Substitutions in a minibinder directed at an Enterococcus HNH motif protein

A single tyrosine was the only aromatic residue in the mostly helical site studied here, on an Enterococcus protein containing an HNH endonuclease signature motif. The binder was a 65-residue, three-helix design. All structures and binding outcomes were computational estimates, and none was measured.

Target sequence: MDRRGGWNRGKKTGPRKTENRNSLPIGSETVFRGVIHIKTKRGKWEPKHRWLWEQECGPIPDKHIVVFRDGDKNNVVIENLMLVTRHELAILNKKKMLDVPNQYRETAILTGKIMAKSLERGKEIGL

Starting binder sequence: MKKSPTERLKELGEFLDKFPGENSEVLAVFEEYIKNPPKEGDFESFSKFLEKLFKAWEKIKKKEN

Modelled complex:
Amino acid sequence: MDRRGGWNRGKKTGPRKTENRNSLPIGSETVFRGVIHIKTKRGKWEPKHRWLWEQECGPIPDKHIVVFRDGDKNNVVIENLMLVTRHELAILNKKKMLDVPNQYRETAILTGKIMAKSLERGKEIGL
Amino acid sequence: MKKSPTERLKELGEFLDKFPGENSEVLAVFEEYIKNPPKEGDFESFSKFLEKLFKAWEKIKKKEN
């Protein structure tokens, strides 16, 4: 028995998102690896939260990522988006600061940002 | 009006930007956190840590006055 989807034997009419994603109109949405993506042009899908940030706030700065304040990847509204630097994210992950209920996620992110700032200031002053 | 923890953290960040030499008591609280972080999702432990952080900031503000 063919285990890789016998309903997909050379047909292009299946509901699979491979071939059909290329034919979808601009503005269509899909979920890929748990993140909502939006079709922004022919052959191009972008994470919707990154695209939304760029529409509302301009280009994402270098070494920054867009994250969700409440930890809900489906809650893609500009008010739920914030930037963290890669350095801040490394601190958050290394110290497991994001291992909290979603309702405290933004508070934990901000705590990590303040910690990064405080540690950096300590080095500059202490020489 | 009661300020949220997120608002108070933003204000602390701004304070540290304006007064970079006034870091010692806040840094000590962060160092304790690194050694003894709150347990997974334990709101009371995390809340107590934030209380310590804000108390350390209040001590710094009193010295500045």
């Amino acid at each position: 028995m063919d285990r890789r989807g016998g309903w997909n034997r050379g047909k292009k009419t299946g509901p699979r998102k491979t071939e059909n994603r290329n034919s979808l109109p601009i503005g269509s949405e899909t979920v890929f690896r748990g993140v909502i993506h939006i079709k922004t042009k022919r052959g191009k899908w972008e994470p919707k939260h990154r695209w939304l940030w760029e529409q509302e706030c301009g280009p994402i700065p270098d070494k920054h990522i867009v994250v969700f304040r409440d930890g809900d990847k489906n809650n893609v509204v500009i008010e739920n988006l914030m930037l963290v630097t890669r350095h801040e994210l490394a601190i958050l992950n290394k110290k497991k600061m994001l291992d909290v209920p979603n309702q405290y996620r933004e508070t934990a992110i901000l705590t990590g940002k303040i910690m990064a700032k405080s540690l950096e200031r300590g080095k500059e002053i202490g020489l | 009006m009661k300020k949220s923890p997120t608002e108070r953290l933003k204000e602390l960040g701004e304070f540290l930007d304006k007064f970079p030499g006034e870091n010692s008591e806040v840094l000590a609280v962060f160092e304790e956190y690194i050694k003894n972080p709150p347990k997974e999702g334990d709101f009371e432990s995390f809340s107590k840590f934030l209380e310590k952080l804000f108390k350390a900031w209040e001590k710094i503000k009193k010295k500045e006055n």

Residues numbered up to 65 below belong to the binder, and higher numbers to the target. Each trial modified the best design so far, termed the reference, and was compared with it. The starting design was the first reference.

Predicted binding of the Leu16Glu + Pro20Val + Phe46Leu variant showed a large loss. In the reference, Leu16 in helix 1 lay against target Lys117, loop residue Pro20 grazed Arg121 and Ile125, and Phe46 in helix 3 rested on Ala108. The variant could not be placed reliably. Lost nonpolar packing was a plausible cause, but no single substitution could be blamed.

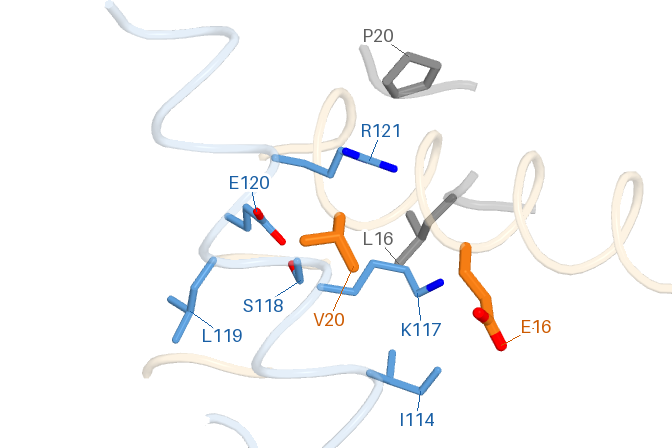
Leu16Glu and Pro20Val laid onto the reference pose near target Lys117 and Arg121, with old side chains gray, new ones orange and target residues blue. In every panel, a dashed line is a polar contact in that particular model; the description keeps to bonds found in a majority of the models.

Given Leu27Ala + Phe49Tyr, computed binding dropped. Leu27 in helix 2 had packed against target Leu119, whereas alanine only brushed Ser118. In helix 3, tyrosine did not keep the contact of Phe49 with Thr111. Asn23 also lost its packing and one hydrogen bond to Ser118. Fresh contacts from Phe30 and Phe46 to Thr111, and a Glu40 salt bridge to Lys96, evidently did not compensate.

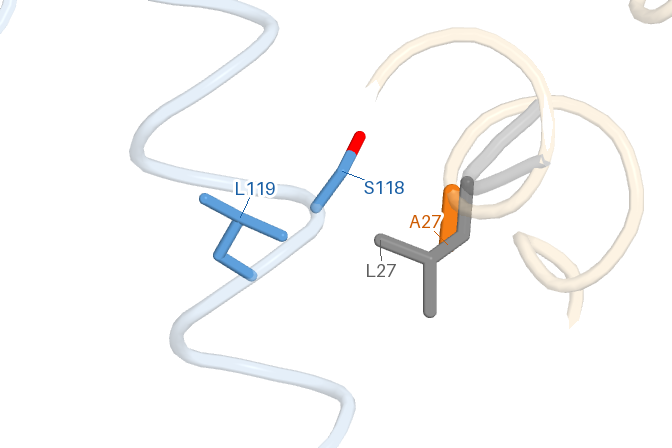
Leu27Ala beside target Ser118 and Leu119.

Introducing Leu9Phe sharply lowered predicted binding. Leu9 in helix 1 had fitted among target Thr107, Leu110 and Ile114, and no dependable pose was found with phenylalanine. As both side chains are hydrophobic, the rigid ring was probably too bulky.

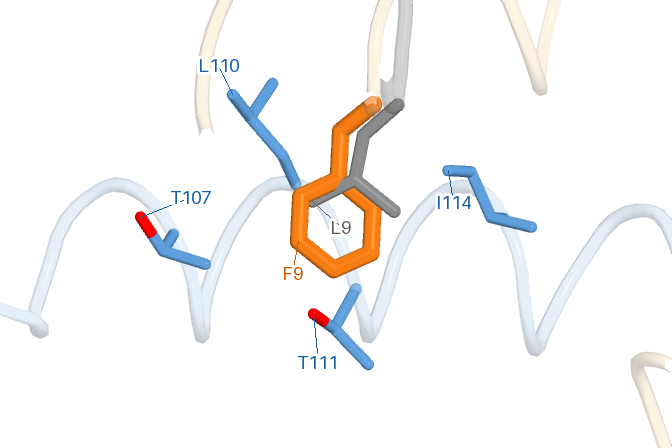
Leu9Phe among target Thr107, Leu110, Thr111 and Ile114.

With Leu9Tyr, the modelled binder appeared to bind far less tightly. It too lacked a credible pose. The matching results for two aromatic rings suggested that size and shape mattered more here than the hydroxyl group.

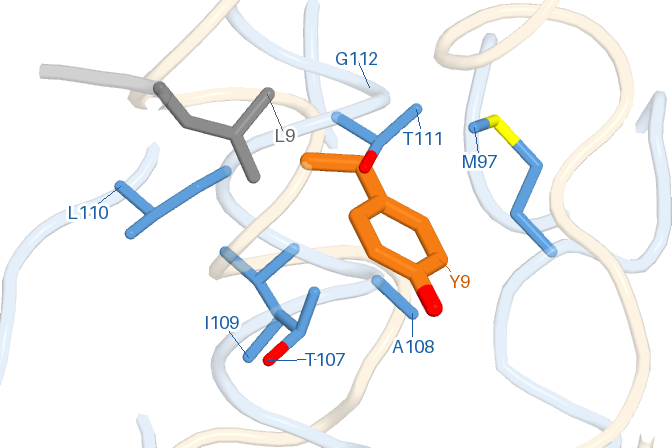
Leu9Tyr laid onto the reference pose near target Thr107, Leu110 and Thr111.

As a result of Lys10Asp + Phe30Leu, predicted affinity was lost. Aspartate in helix 1 kept the contact with target Leu110 and removed a positive charge close to Arg69. In helix 2, leucine still reached Ile114 and Met115 but, unlike Phe30, not Ser118. Asn23 lost both hydrogen bonds to Ser118, and Leu27 left Leu119. The ring may have helped seat this helix, although the substitutions were not separated.

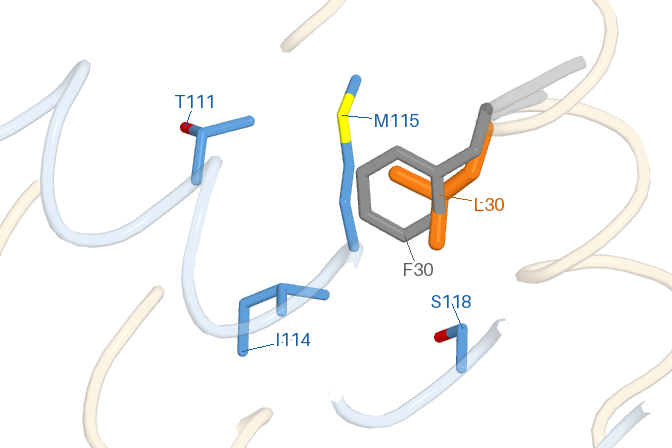
Phe30Leu beside target Ile114, Met115 and Ser118.

Following Thr6Asn, the binder was expected to bind more tightly. Thr6 in helix 1 had packed against target Glu106 and Leu110. Asparagine kept both contacts and also reached Thr107, forming a hydrogen bond that suited an amide facing a hydroxyl-bearing residue. Phe46 gained contacts with Val100 and Thr111, and Leu50 with Thr111, suggesting that helix 3 settled closer. This variant became the reference.

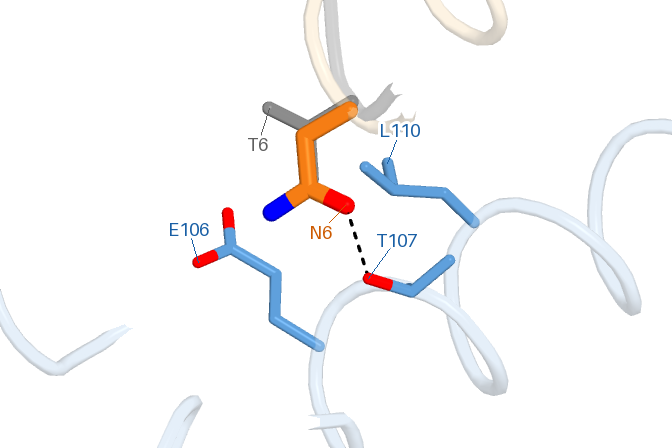
Thr6Asn beside target Glu106, Thr107 and Leu110.

For Glu40Pro + Ser47Leu, the predicted result was near parity. Loop residue Glu40 had formed a salt bridge with target Lys96 while lying close to the like-charged Asp99. Proline removed both attraction and repulsion, which may have cancelled. Leucine in helix 3 grazed Tyr104, where serine had made no stable contact, but a Gly41 hydrogen bond to Asp99 and some packing by Phe43 and Phe46 disappeared. Neither substitution was kept at this stage.

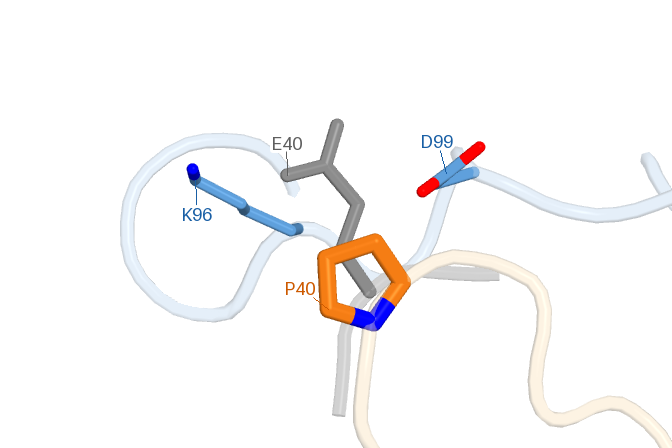
Glu40Pro near target Lys96 and Asp99.

Given Gly13Tyr + Leu16Asp, computed binding fell steeply. In helix 1, Gly13 had lain just within reach of target Ile114 and Lys117, while Leu16 packed on Lys117 and hydrogen-bonded through its backbone to Arg121. No reliable pose remained. Tyrosine may have crowded the interface, or aspartate may have been a poor partner for the lysine's aliphatic stem.

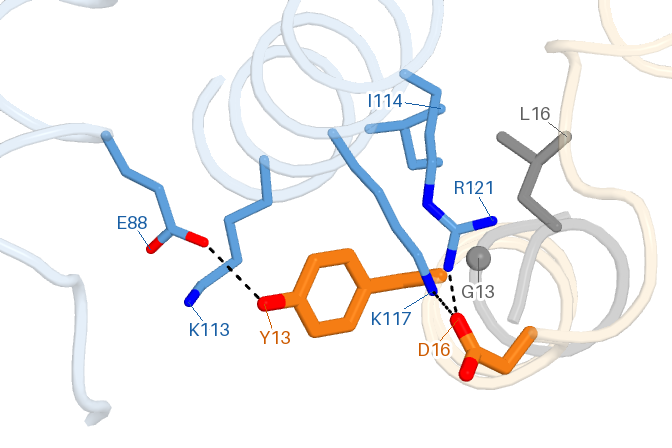
Gly13Tyr and Leu16Asp near target Ile114, Lys117 and Arg121.

Introducing Ser47Leu + Trp57Phe raised predicted binding. Both lay in helix 3. Leu47 again touched target Tyr104 only lightly, and neither aromatic residue at position 57 held a target contact. Phe46 and Leu50 lost their packing on Thr111, so the contacts did not explain the gain. Both substitutions entered the reference.

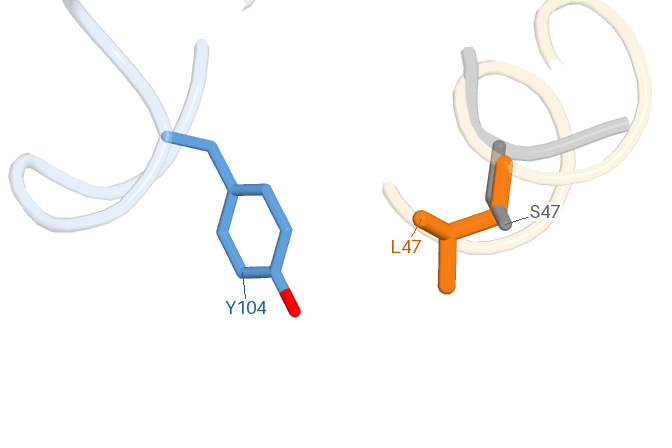
Ser47Leu beside target Tyr104.

With Leu12Lys, the binder was predicted to bind much less tightly. Leu12 in helix 1 had packed against target Ile114, and the variant had no trustworthy pose. A charge was probably hard to accommodate against this hydrophobic side chain.

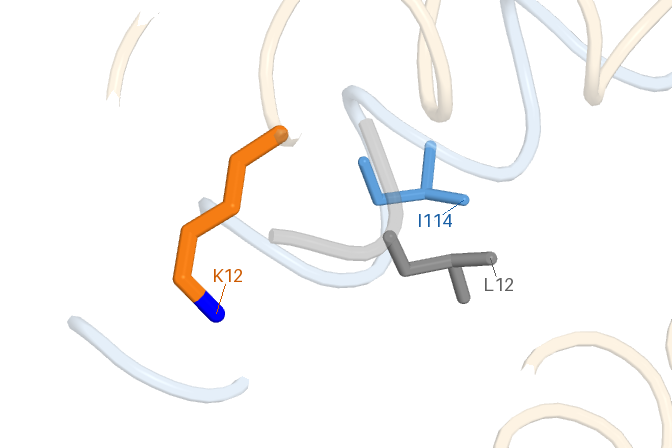
Leu12Lys laid onto the reference pose beside target Ile114.

As a result of Pro5Leu, computed affinity was essentially neither gained nor lost. Pro5 in helix 1 had skimmed target Thr107, whereas leucine packed against both Thr107 and Tyr104. The added contact brought no evident benefit, and proline was retained.

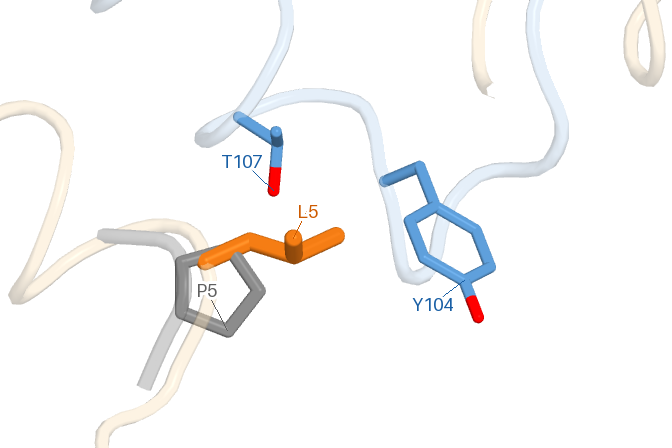
Pro5Leu beside target Tyr104 and Thr107.

Following Glu22Tyr, the binder was expected to bind about as tightly as the reference. Neither residue at this loop position engaged the target consistently, which probably explained the tolerance. Leu27 gained packing on Ser118, but the reference was unchanged.

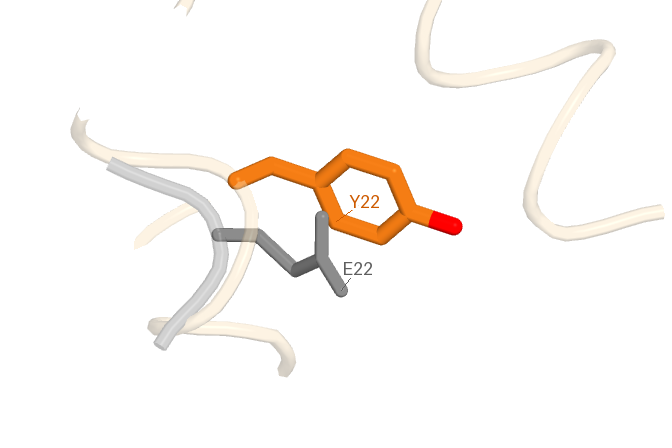
Glu22Tyr, with no target residue close enough to be drawn.

Predicted binding of the Glu40Pro + Phe43Ala + Phe49Leu variant showed a gain. Glu40 had no stable target contact in this reference, and proline lightly touched Asp99. In helix 3, Ala43 kept the contacts of phenylalanine with Pro101 and Tyr104, while Leu49 packed on Met97 instead of Thr111. Gly41 formed a backbone-to-backbone hydrogen bond with Asp99, Phe46 reached Tyr104, and Phe30 reached Thr111. Smaller side chains and a stiffer loop may have let the binder approach the target loop more closely, although no contribution was isolated. All three were carried forward.

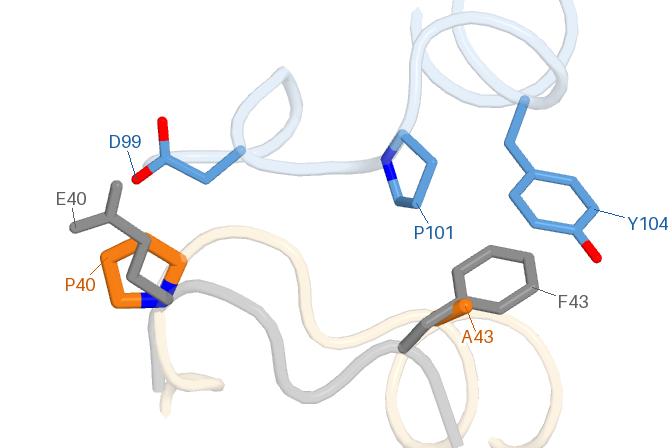
Phe43Ala and Glu40Pro near target Asp99, Pro101 and Tyr104.

Given Asn6Gln + Lys10Asn + Leu50Val, computed binding stayed about level. The longer amide of Gln6 preserved the hydrogen bond to target Thr107 and packed on Glu106 and Leu110. Asn10 had only marginal contact with Leu110, Val50 in helix 3 still packed on Thr107, and Tyr33 left Met97. Conserved chemistry at positions 6 and 50 may have accounted for the parity. The set was not adopted.

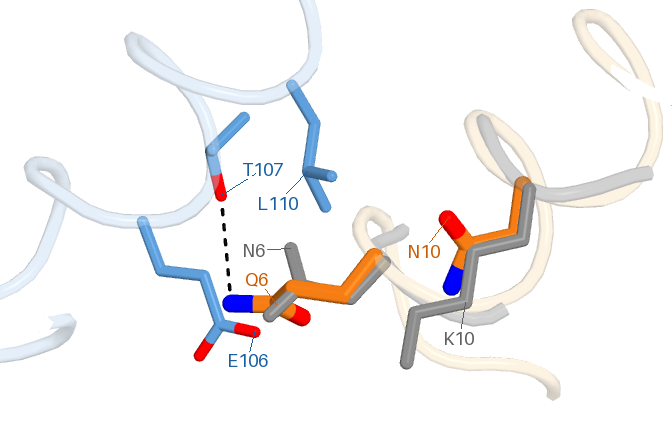
Asn6Gln and Lys10Asn near target Glu106, Thr107 and Leu110.

Introducing Gly21Glu + Leu49Phe left predicted binding largely intact. Loop position 21 made no lasting target contact with either residue. Phe49 returned from Met97 to Thr111, while Phe46 lost its contact there. This suggested that leucine at position 49 had not been essential to the earlier gain. The reference stood.

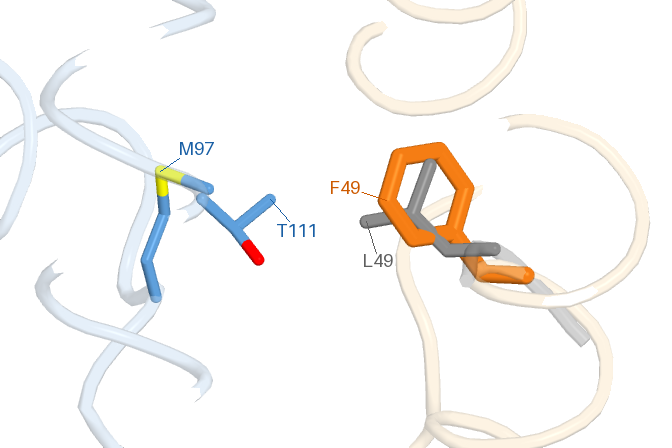
Leu49Phe near target Met97 and Thr111.

With Ser45Gly, the modelled binder appeared to bind about as tightly. Neither residue at this helix 3 position held a target contact. Pro20 lost its packing on Arg121 without evident cost, and serine was retained.

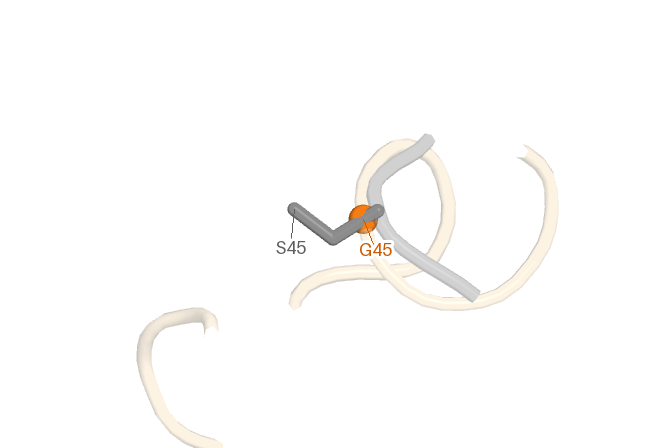
Ser45Gly, with no target residue close enough to be drawn.

As a result of Lys10Ile, predicted affinity was little changed. Lysine had packed against target Leu110, which the shorter, branched isoleucine only brushed. The charge therefore seemed dispensable, making Phe30Leu the likelier cause of the earlier loss, although aspartate was never tested alone. Lys10 was kept.

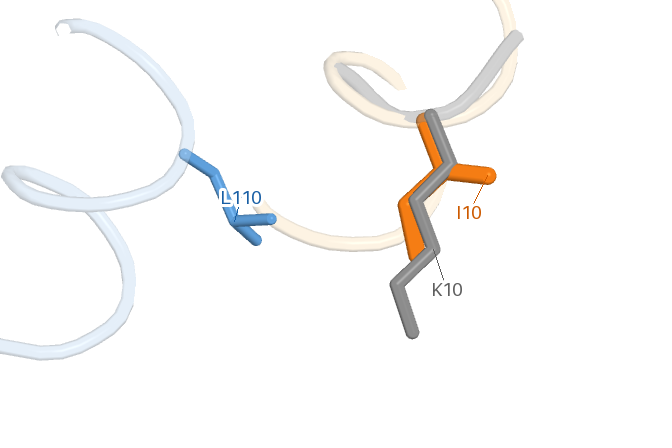
Lys10Ile beside target Leu110.

The best design overall carried Thr6Asn + Glu40Pro + Phe43Ala + Ser47Leu + Phe49Leu + Trp57Phe. It was predicted to bind far better than the starting design, with a confidently modelled interface.

Final binder sequence: MKKSPNERLKELGEFLDKFPGENSEVLAVFEEYIKNPPKPGDAESFLKLLEKLFKAFEKIKKKEN

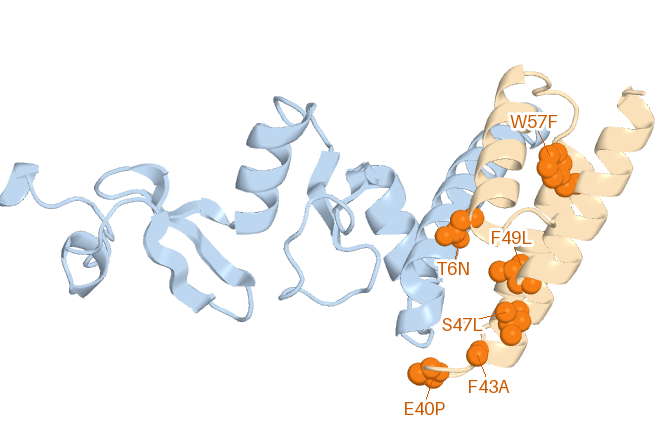
The final complex, with the target pale blue, the binder pale orange and side chains that differ from the start as orange spheres.

The predictions favored nonpolar packing along the target helix from Thr107 to Leu119, provided by binder Leu9, Leu12, Leu27, Phe30 and Phe46, with Leu16 against Lys117. Of these, only positions 9 and 12 were tested singly. Polar contacts flanked this core: an amide at position 6 bonded to Thr107, Asn23 bonded to Ser118, and Asp17, which was never varied, paired with Lys117 and Arg121. Near the target loop and Tyr104, the favored combination had proline at 40, alanine at 43 and leucine at 47, with the Gly41 backbone bonded to Asp99. Positions 5, 10, 22 and 45 tolerated single substitutions. The predictions argued against aromatic rings at position 9 and lysine at position 12. Less certainly, because they came in combinations, they also argued against acidic residues at 16, bulk at 13 and smaller side chains at 27 and 30.